How does a small protein grip a surface made mostly of loops and a short stretch of strand? This site, on a bacterial DUF2318 domain-containing protein, mixes glycines, cysteines and histidines with a few hydrophobic and charged side chains. A binder must cover the nonpolar patches without stranding polar groups that would otherwise bond to water.

Target sequence: MNASGNNPASTPVATNPAPDGTEARDVRIALSELSSTAKFFDYKLSDNKPVRFFVIKSSDGVYRAALDACDTCYHAKKGYHQQGDDMICNNCGLHFHSSQINEVHGGCNPVSLPRTIDGNQLVIKASELETRGRYF

Starting design, an 84-residue minibinder: NFEYLGVTEEQLLEMIQFFIENPDEFERVLEEAREKYGDDPMIETLRRVMKKARDGDRDQRLGIAAQLMYEYGPLARRRYRANR

Predicted structure:
């Protein structure tokens, strides 16, 4: 598992397991569990590949989601840690303000993970995670 | 794997080593980037992390080199190739 040593992962809160136990399902996270502190999650793809992502409520009040990986540094398998409102790549040391997540793409920006708000939940479609396994 | 940048890991490591050893050439890349694409906070960011590349391990050098190639690849590649 690619995990930053100081950022323990949480299992996504899902109410319905996959029918056969190996198929990925949509991630639903109560907004009440989210804050300005990034929360990291492990997710297992349908082929059992582990993926790691995080969710944060940025200082502009927007709920954002990204992989714990980027285009330029995923080879190092070190992920990000948070300092204040910034996510810092544990490989290259670049700082990325959390408000850039989902807005600025490419390079060592955390790879955007599309999400929606459904009532009081943040939703990440299983398909968005399934298509992003190459970073892990 | 850096195929999306059109380079191998060895090419990235060679390129960043060249810029580490030739800081004036690296500054010319940044100056040319400013002239061609306008001012961008990334220019100062790349200048800062280049210092880290000198003392960084292989993965750090690869990540920084990949970021340089991603942001200003055509300019960086031209200067590196002109000096091979």
């Amino acid at each position: 598992m690619n995990a930053s040593g100081n950022n323990p992962a949480s299992t996504p809160v899902a109410t319905n397991p996959a029918p056969d136990g190996t198929e990925a399902r949509d991630v639903r996270i109560a907004l009440s569990e989210l804050s300005s502190t990034a929360k990291f999650f492990d997710y297992k793809l349908s082929d059992n590949k582990p993926v790691r992502f995080f969710v944060i409520k940025s200082s502009d009040g927007v709920y954002r989601a990204a992989l714990d990986a980027c285009d330029t540094c995923y080879h190092a398998k070190k992920g990000y840690h948070q300092q204040g409102d910034d996510m810092i790549c544990n490989n290259c040391g670049l700082h990325f303000h959390s408000s850039q997540i989902n807005e600025v793409h490419g390079g060592c920006n955390p790879v955007s993970l599309p999400r929606t708000i459904d009532g009081n939940q943040l939703v990440i479609k299983a398909s968005e995670l399934e298509t992003r396994g190459r970073y892990f | 794997n850096f195929e999306y940048l059109g380079v191998t890991e060895e090419q990235l490591l060679e390129m960043i080593q060249f810029f580490i050893e030739n800081p004036d050439e690296f500054e010319r890349v940044l100056e040319e980037a400013r002239e061609k694409y306008g001012d961008d906070p990334m220019i100062e960011t790349l200048r800062r992390v280049m210092k880290k590349a000198r003392d960084g391990d292989r993965d750090q050098r690869l990540g920084i080199a990949a970021q340089l190639m991603y942001e200003y690849g055509p300019l960086a590649r031209r200067r590196y190739r002109a000096n091979r």

All structures and binding outcomes here come from a computer model, and none has been measured in the lab.

At the start, the binder's helix 4 runs across the site, touching the target's Thr72, His75, Ala76, Asn91, Leu94 and the loop from His105 to Cys108. Helix 3 and the N-terminal loop add contacts. Each variant makes one change in the best binder so far, the incumbent, and is compared with it.

What does L46F, an aromatic ring in place of leucine on helix 3, do?

Result: Computed binding goes up, and the variant becomes the incumbent. Leu46 has no lasting contact with the target, whereas Phe46 rests against its Leu94. The larger side chain probably reaches hydrophobic surface that leucine cannot. Other contacts shift too, with the binder's Val49 now meeting the target's Gly93, so the ring may not act alone.

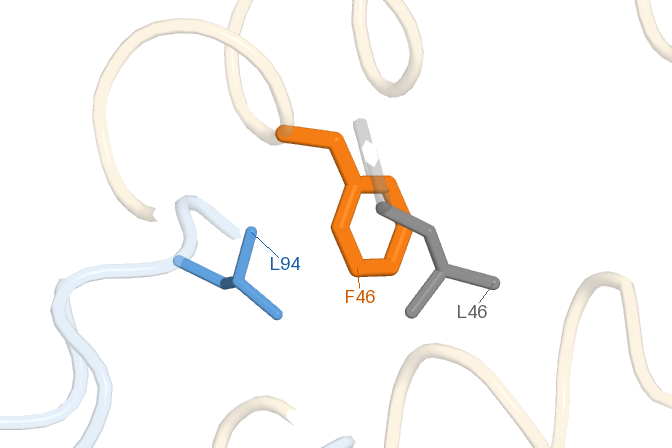
L46F beside the target's Leu94, with the old side chain gray, the new one orange and target residues blue. In every panel, a dashed line is a polar contact in that particular model; the description keeps to bonds found in a majority of the models.

How does helix 4 respond to the positive charge of Q67R?

Result: The variant is far less likely to bind, by the model. The binder's Gln67 nestles among the target's Leu94, Phe96, Gly107 and Cys108 and hydrogen-bonds to the Cys108 backbone. With arginine, no reliable complex is predicted. A long, charged side chain probably fits poorly in this largely nonpolar niche.

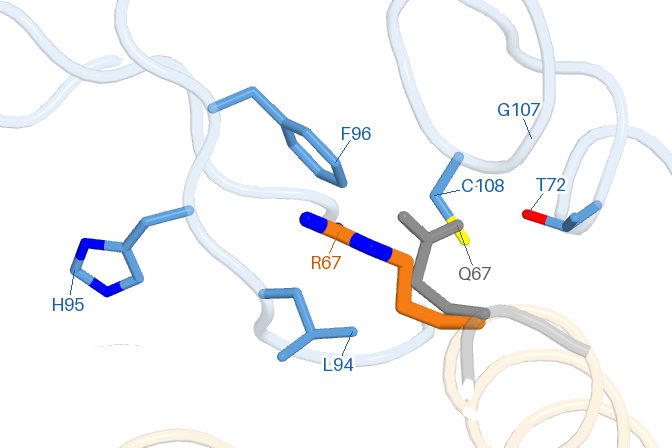
Q67R with the target's Leu94, Phe96, Gly107 and Cys108.

What happens with Y70R, further along helix 4?

Result: Computed binding goes down sharply. The binder's Tyr70 lies against the target's Gly106 and Gly107 and hydrogen-bonds to the His105 backbone. Glycines leave the backbone exposed for a flat ring to cover. Flexible, charged arginine presumably cannot do the same, and the model finds no convincing placement for the binder.

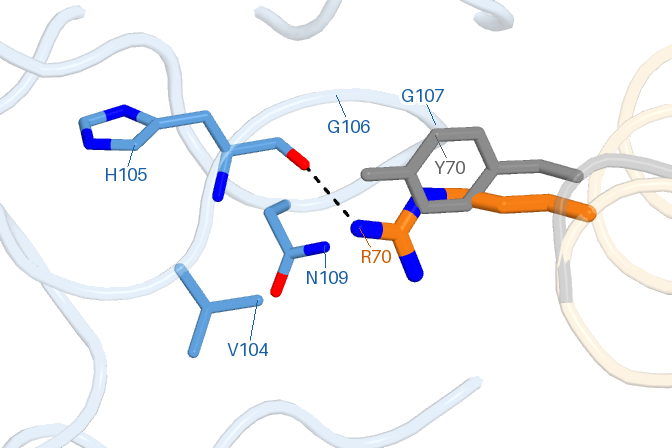
Y70R with the target's His105, Gly106 and Gly107.

What follows from A66E, which exchanges a methyl group on helix 4 for an acidic side chain?

Result: Computed binding drops steeply. The binder's Ala66 touches the target's Thr72, but with glutamate the docking becomes uncertain. Repulsion from the target's nearby Asp71 is a plausible cause, although this variant alone cannot separate charge from size.

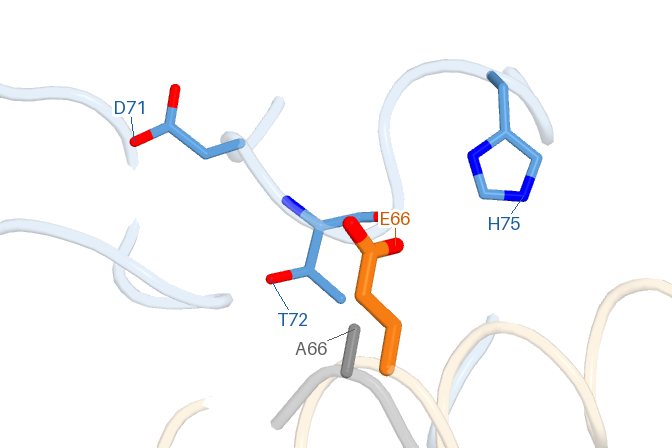
A66E with the target's Asp71, Thr72 and His75.

Does moving a side-chain branch matter, as in I64L on helix 4?

Result: Computed binding stays about level, and Ile64 is kept. Isoleucine touches the target's Cys92, while leucine touches Leu94 instead, apparently an even trade of nonpolar contacts. The binder's Thr45 also gains a hydrogen bond to the target's His95 backbone, while the N-terminal loop loses contacts.

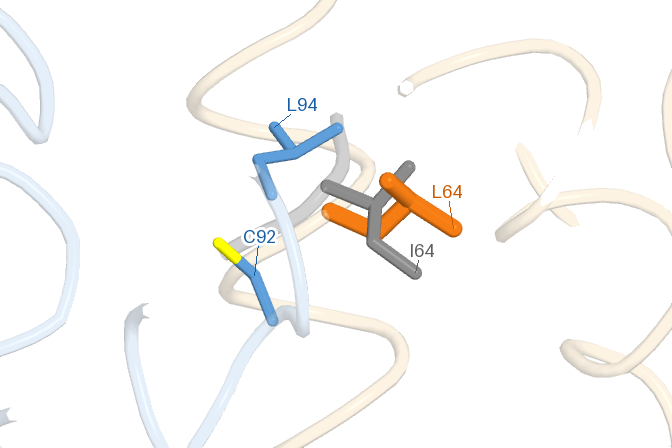
I64L with the target's Cys92 and Leu94.

And what of an acid at the same position, I64E?

Result: The model makes this variant much less likely to bind. Ile64's contact with the target's Cys92 gives way to no dependable arrangement of the two proteins. Since isoleucine and leucine both serve, the likely cost is pulling a carboxylate out of water into nonpolar surroundings.

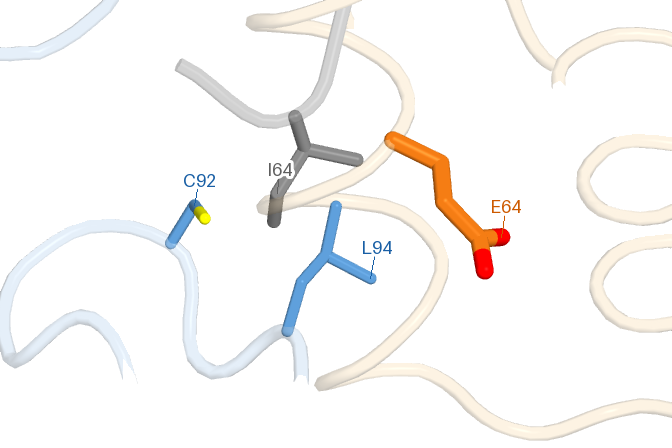
I64E with the target's Cys92 and Leu94.

How does Q67D, a short acid in place of glutamine, fare?

Result: Computed binding falls a long way. The model cannot settle on a complex to replace the one in which Gln67 meets the target's Leu94, Phe96, Gly107 and Cys108. Aspartate is shorter and has no side-chain hydrogen-bond donor. Taken with arginine, it suggests that this niche resists charge of either sign.

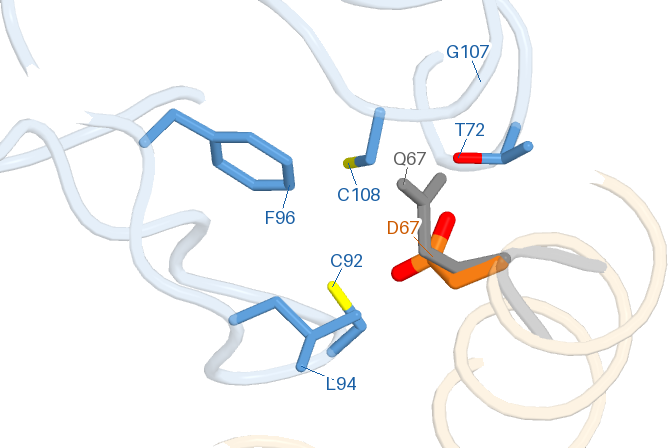
Q67D, laid onto the earlier design's pose, with the target's Leu94, Phe96, Gly107 and Cys108.

What does T45N, an amide in place of threonine on helix 3, bring?

Result: Computed binding goes up greatly, making this the new incumbent. Thr45 only touches the target's Leu94. Asn45 keeps that contact, adds one with His95 and hydrogen-bonds to the His95 backbone, while the binder's Arg48 also settles against His95. A small polar group seems well suited to this exposed strand. The bond may not be the whole explanation, since Thr45 forms one in I64L without an overall gain.

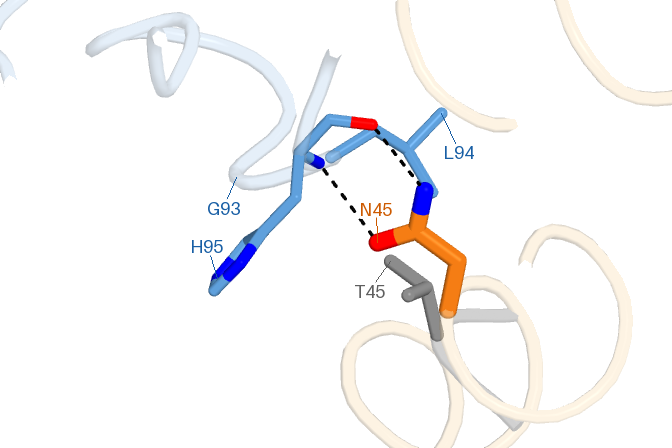
T45N with the target's Gly93, Leu94 and His95.

Does one extra methylene on helix 4, D59E, make a difference?

Result: By the model, binding is about as likely as before, so Asp59 stays. Both acids touch and hydrogen-bond to the target's His75, and both bond to its Asn91 through the binder's backbone. Glutamate gives up a contact with the target's Ala76, which appears to matter little.

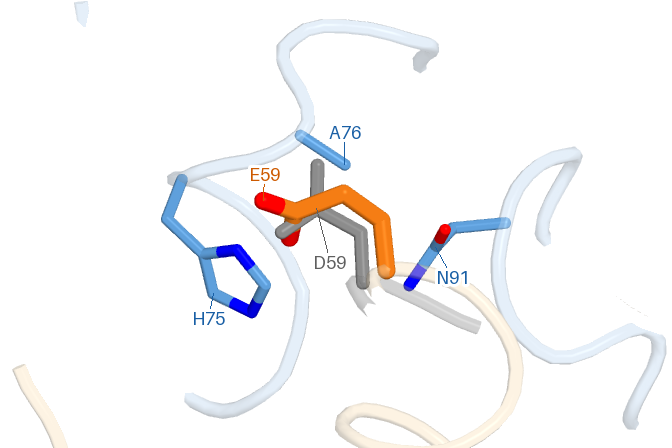
D59E with the target's His75, Ala76 and Asn91.

What happens when N45K puts a long, basic side chain beside the strand?

Result: Computed binding goes down heavily. Lys45 still touches the target's His95 but loses asparagine's bond to that backbone and its contact with Leu94. The binder's Arg48 also leaves His95. Lysine probably carries its polar end too far out to pair with the strand.

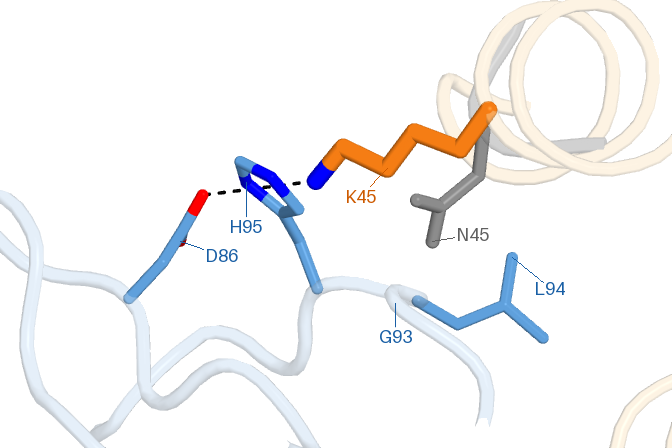
N45K with the target's Gly93, Leu94 and His95.

What does the indole ring of I64W do on helix 4?

Result: The variant is less likely to bind, by the model. Trp64 retains isoleucine's contact with the target's Cys92 and adds a hydrogen bond to its backbone, and the binder's Gln60 engages the target's Asn91 more. Only a bond from the binder's Tyr4 to the target's Thr72 is lost. These contacts do not explain the decline well; the bulky ring may disturb the fit.

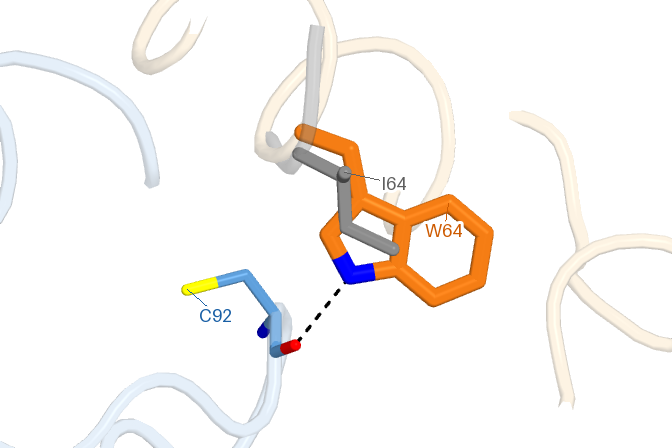
I64W with the target's Cys92.

How does the small hydroxyl side chain of N45S compare with asparagine?

Result: Computed binding is essentially unchanged, and Asn45 remains. Ser45 loses the packing against the target's Leu94 and His95 but preserves the hydrogen bond to the His95 backbone. That bond thus seems more important than the packing. Threonine also has a hydroxyl, but its branch may make the geometry harder to achieve.

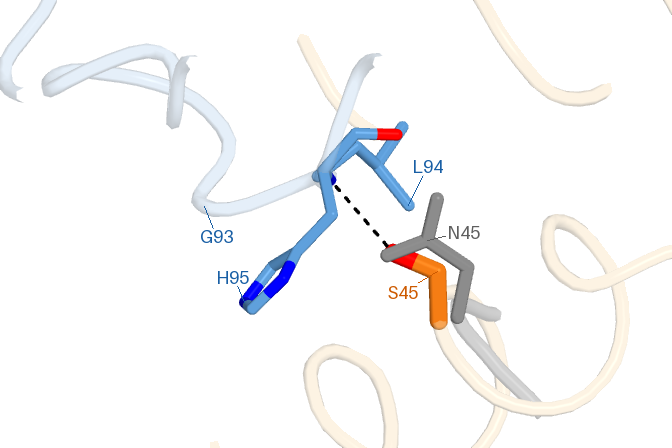
N45S with the target's Gly93, Leu94 and His95.

What comes of placing an imidazole ring on helix 4 with Q67H?

Result: Computed binding rises, and the variant takes over as incumbent. His67 keeps glutamine's contacts with the target's Leu94, Gly107 and Cys108, including the backbone hydrogen bond, and adds Phe96, which glutamine no longer reaches in the preceding incumbent. A ring that can stay neutral probably fills the niche better while still satisfying the backbone.

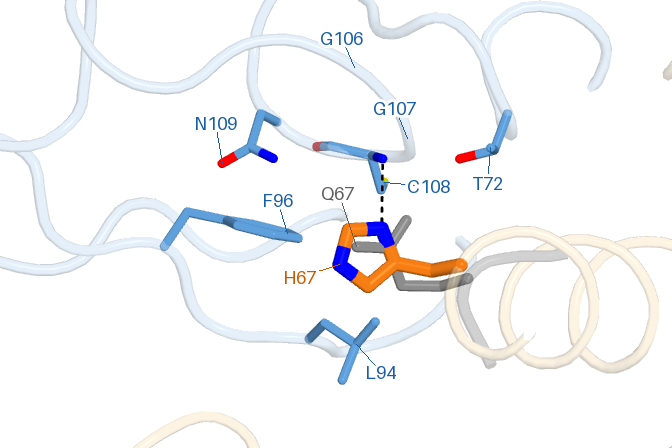
Q67H with the target's Leu94, Phe96, Gly107 and Cys108.

How does A66K, a long basic side chain in place of alanine, turn out?

Result: Computed binding holds steady, so Ala66 is retained. Lysine touches the target's Thr72 just as alanine does, and the binder's Tyr4 now touches it too. Because a long side chain fits, the earlier trouble with glutamate more likely comes from negative charge than from size.

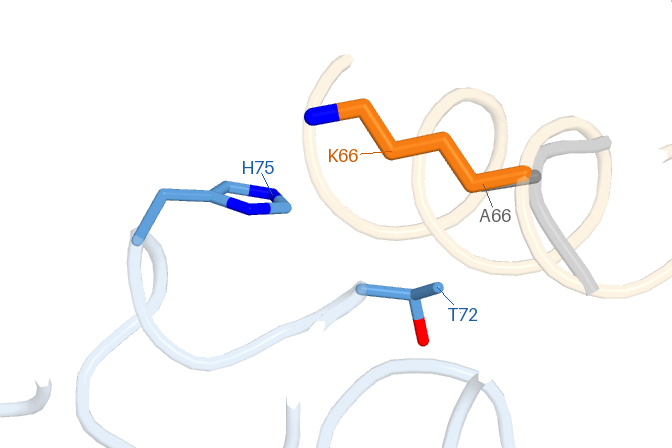
A66K with the target's Thr72 and His75.

What is the effect of Y4R in the N-terminal loop?

Result: The model sees no real difference in binding, and the incumbent stands. The binder's Tyr4 only grazes the target's Asp71, Thr72 and Gly107. Arg4 ends up near the target's Arg134, a like charge, but a mobile loop may blunt any repulsion.

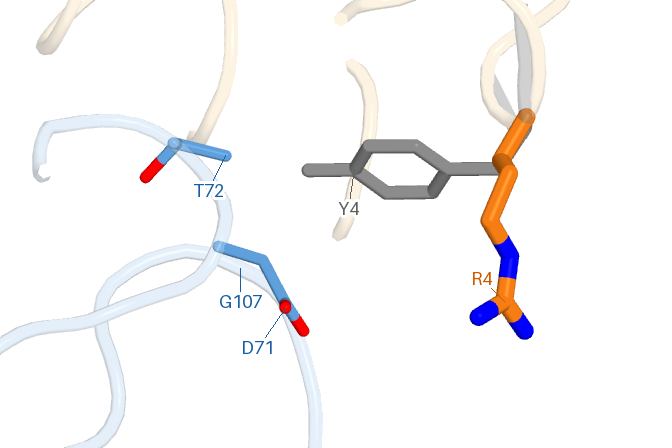
Y4R with the target's Asp71, Thr72 and Gly107.

What does D57W do in the loop before helix 4?

Result: Computed binding goes down. The binder's Asp57 just brushes the target's Lys78, and Trp57 finds no stable partner on the target. Such sparse contacts leave the cause unclear. The change may remove a weak attraction to the lysine or unsettle the binder's own loop.

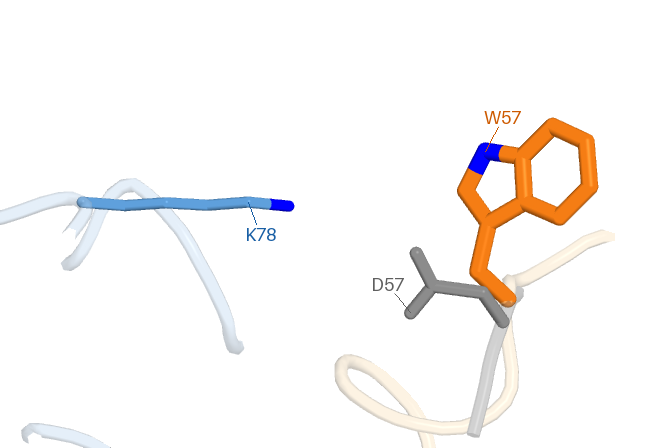
D57W with the target's Lys78.

Does the larger ring of Y4W alter the picture?

Result: Computed binding hardly moves, and Tyr4 stays. Trp4 leans on the target's Asp71 and Thr72, which tyrosine scarcely reaches. Extra contact at this polar edge apparently earns little.

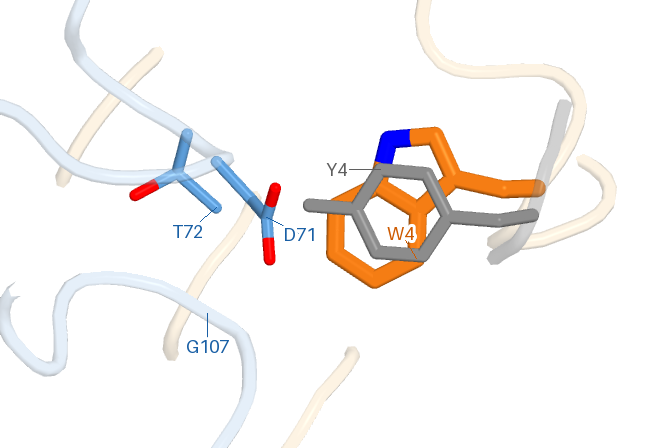
Y4W with the target's Asp71, Thr72 and Gly107.

What happens when Q60E turns an amide on helix 4 into an acid?

Result: Binding becomes far less likely, by the model. Glu60 keeps Gln60's backbone hydrogen bond to the target's Asn91 and adds a salt bridge with its Lys78. However, the binder's Asn45 leaves the target's His95 and bonds to the Cys92 backbone, while the binder's Phe46 loses the target's Leu94. The new ion pair may pull the binder out of register, costing more than it gains.

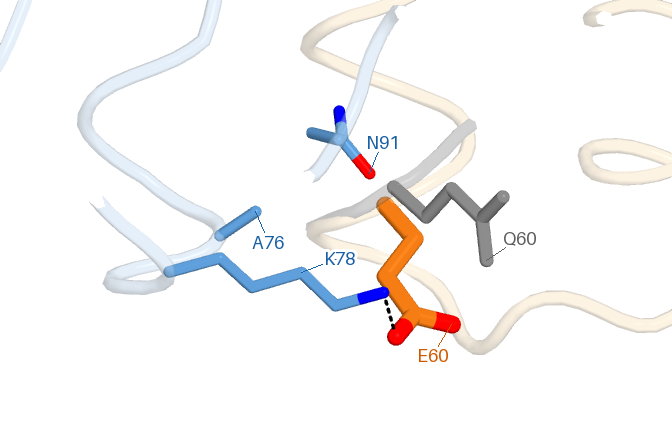
Q60E, with the old binder laid onto the new pose, beside the target's Ala76, Lys78 and Asn91.

What if Y4S removes the ring from the N-terminal loop?

Result: Computed binding is much the same, and the incumbent is kept. Tyrosine's glancing contacts with the target's Asp71, Thr72 and Gly107 disappear, and Ser4 makes no lasting ones. With arginine, tryptophan and serine all tolerated, this position seems to contribute little.

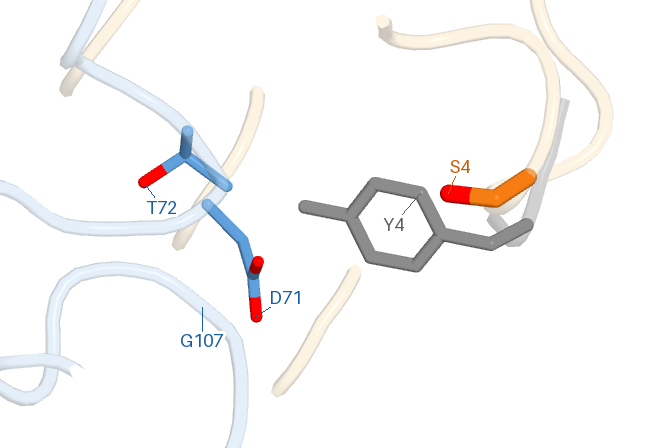
Y4S with the target's Asp71, Thr72 and Gly107.

The best design overall carries T45N/L46F/Q67H. Its interface is confidently predicted, and its computed binding is far above that of the start.

Final sequence: NFEYLGVTEEQLLEMIQFFIENPDEFERVLEEAREKYGDDPMIENFRRVMKKARDGDRDQRLGIAAHLMYEYGPLARRRYRANR

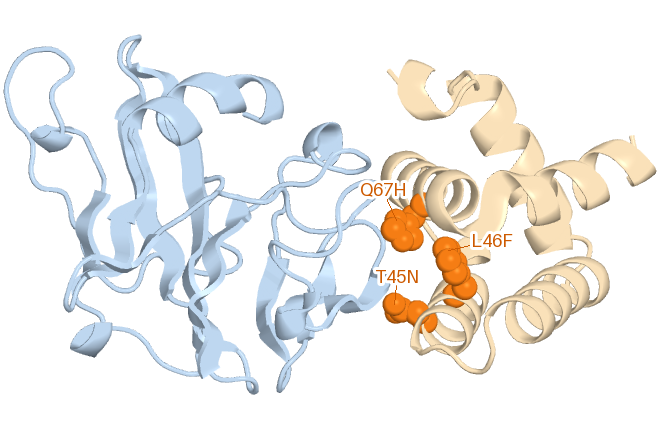
The final complex, with the target pale blue, the binder pale orange and the side chains changed from the start as orange spheres.

The predictions favor a binder that surrounds the target's Leu94 and pairs with the exposed backbone nearby. On helix 3, that means asparagine or serine at 45 to bond to the target's His95 backbone, and phenylalanine at 46 against Leu94. On helix 4, it means a medium-sized aliphatic residue at 64, histidine at 67 in the niche by the target's Phe96 and Cys108, and tyrosine at 70 over the target's glycines. Binder position 59 accepts either acid, 66 accepts alanine or lysine, and 4 is permissive.

The predictions disfavor glutamate at binder positions 60, 64 and 66, charge of either sign at 67, arginine at 70, lysine at 45, and tryptophan at 57 or 64. An added salt bridge or hydrogen bond does not ensure better computed binding, especially when it comes at the expense of the contacts with the target's Leu94 and His95.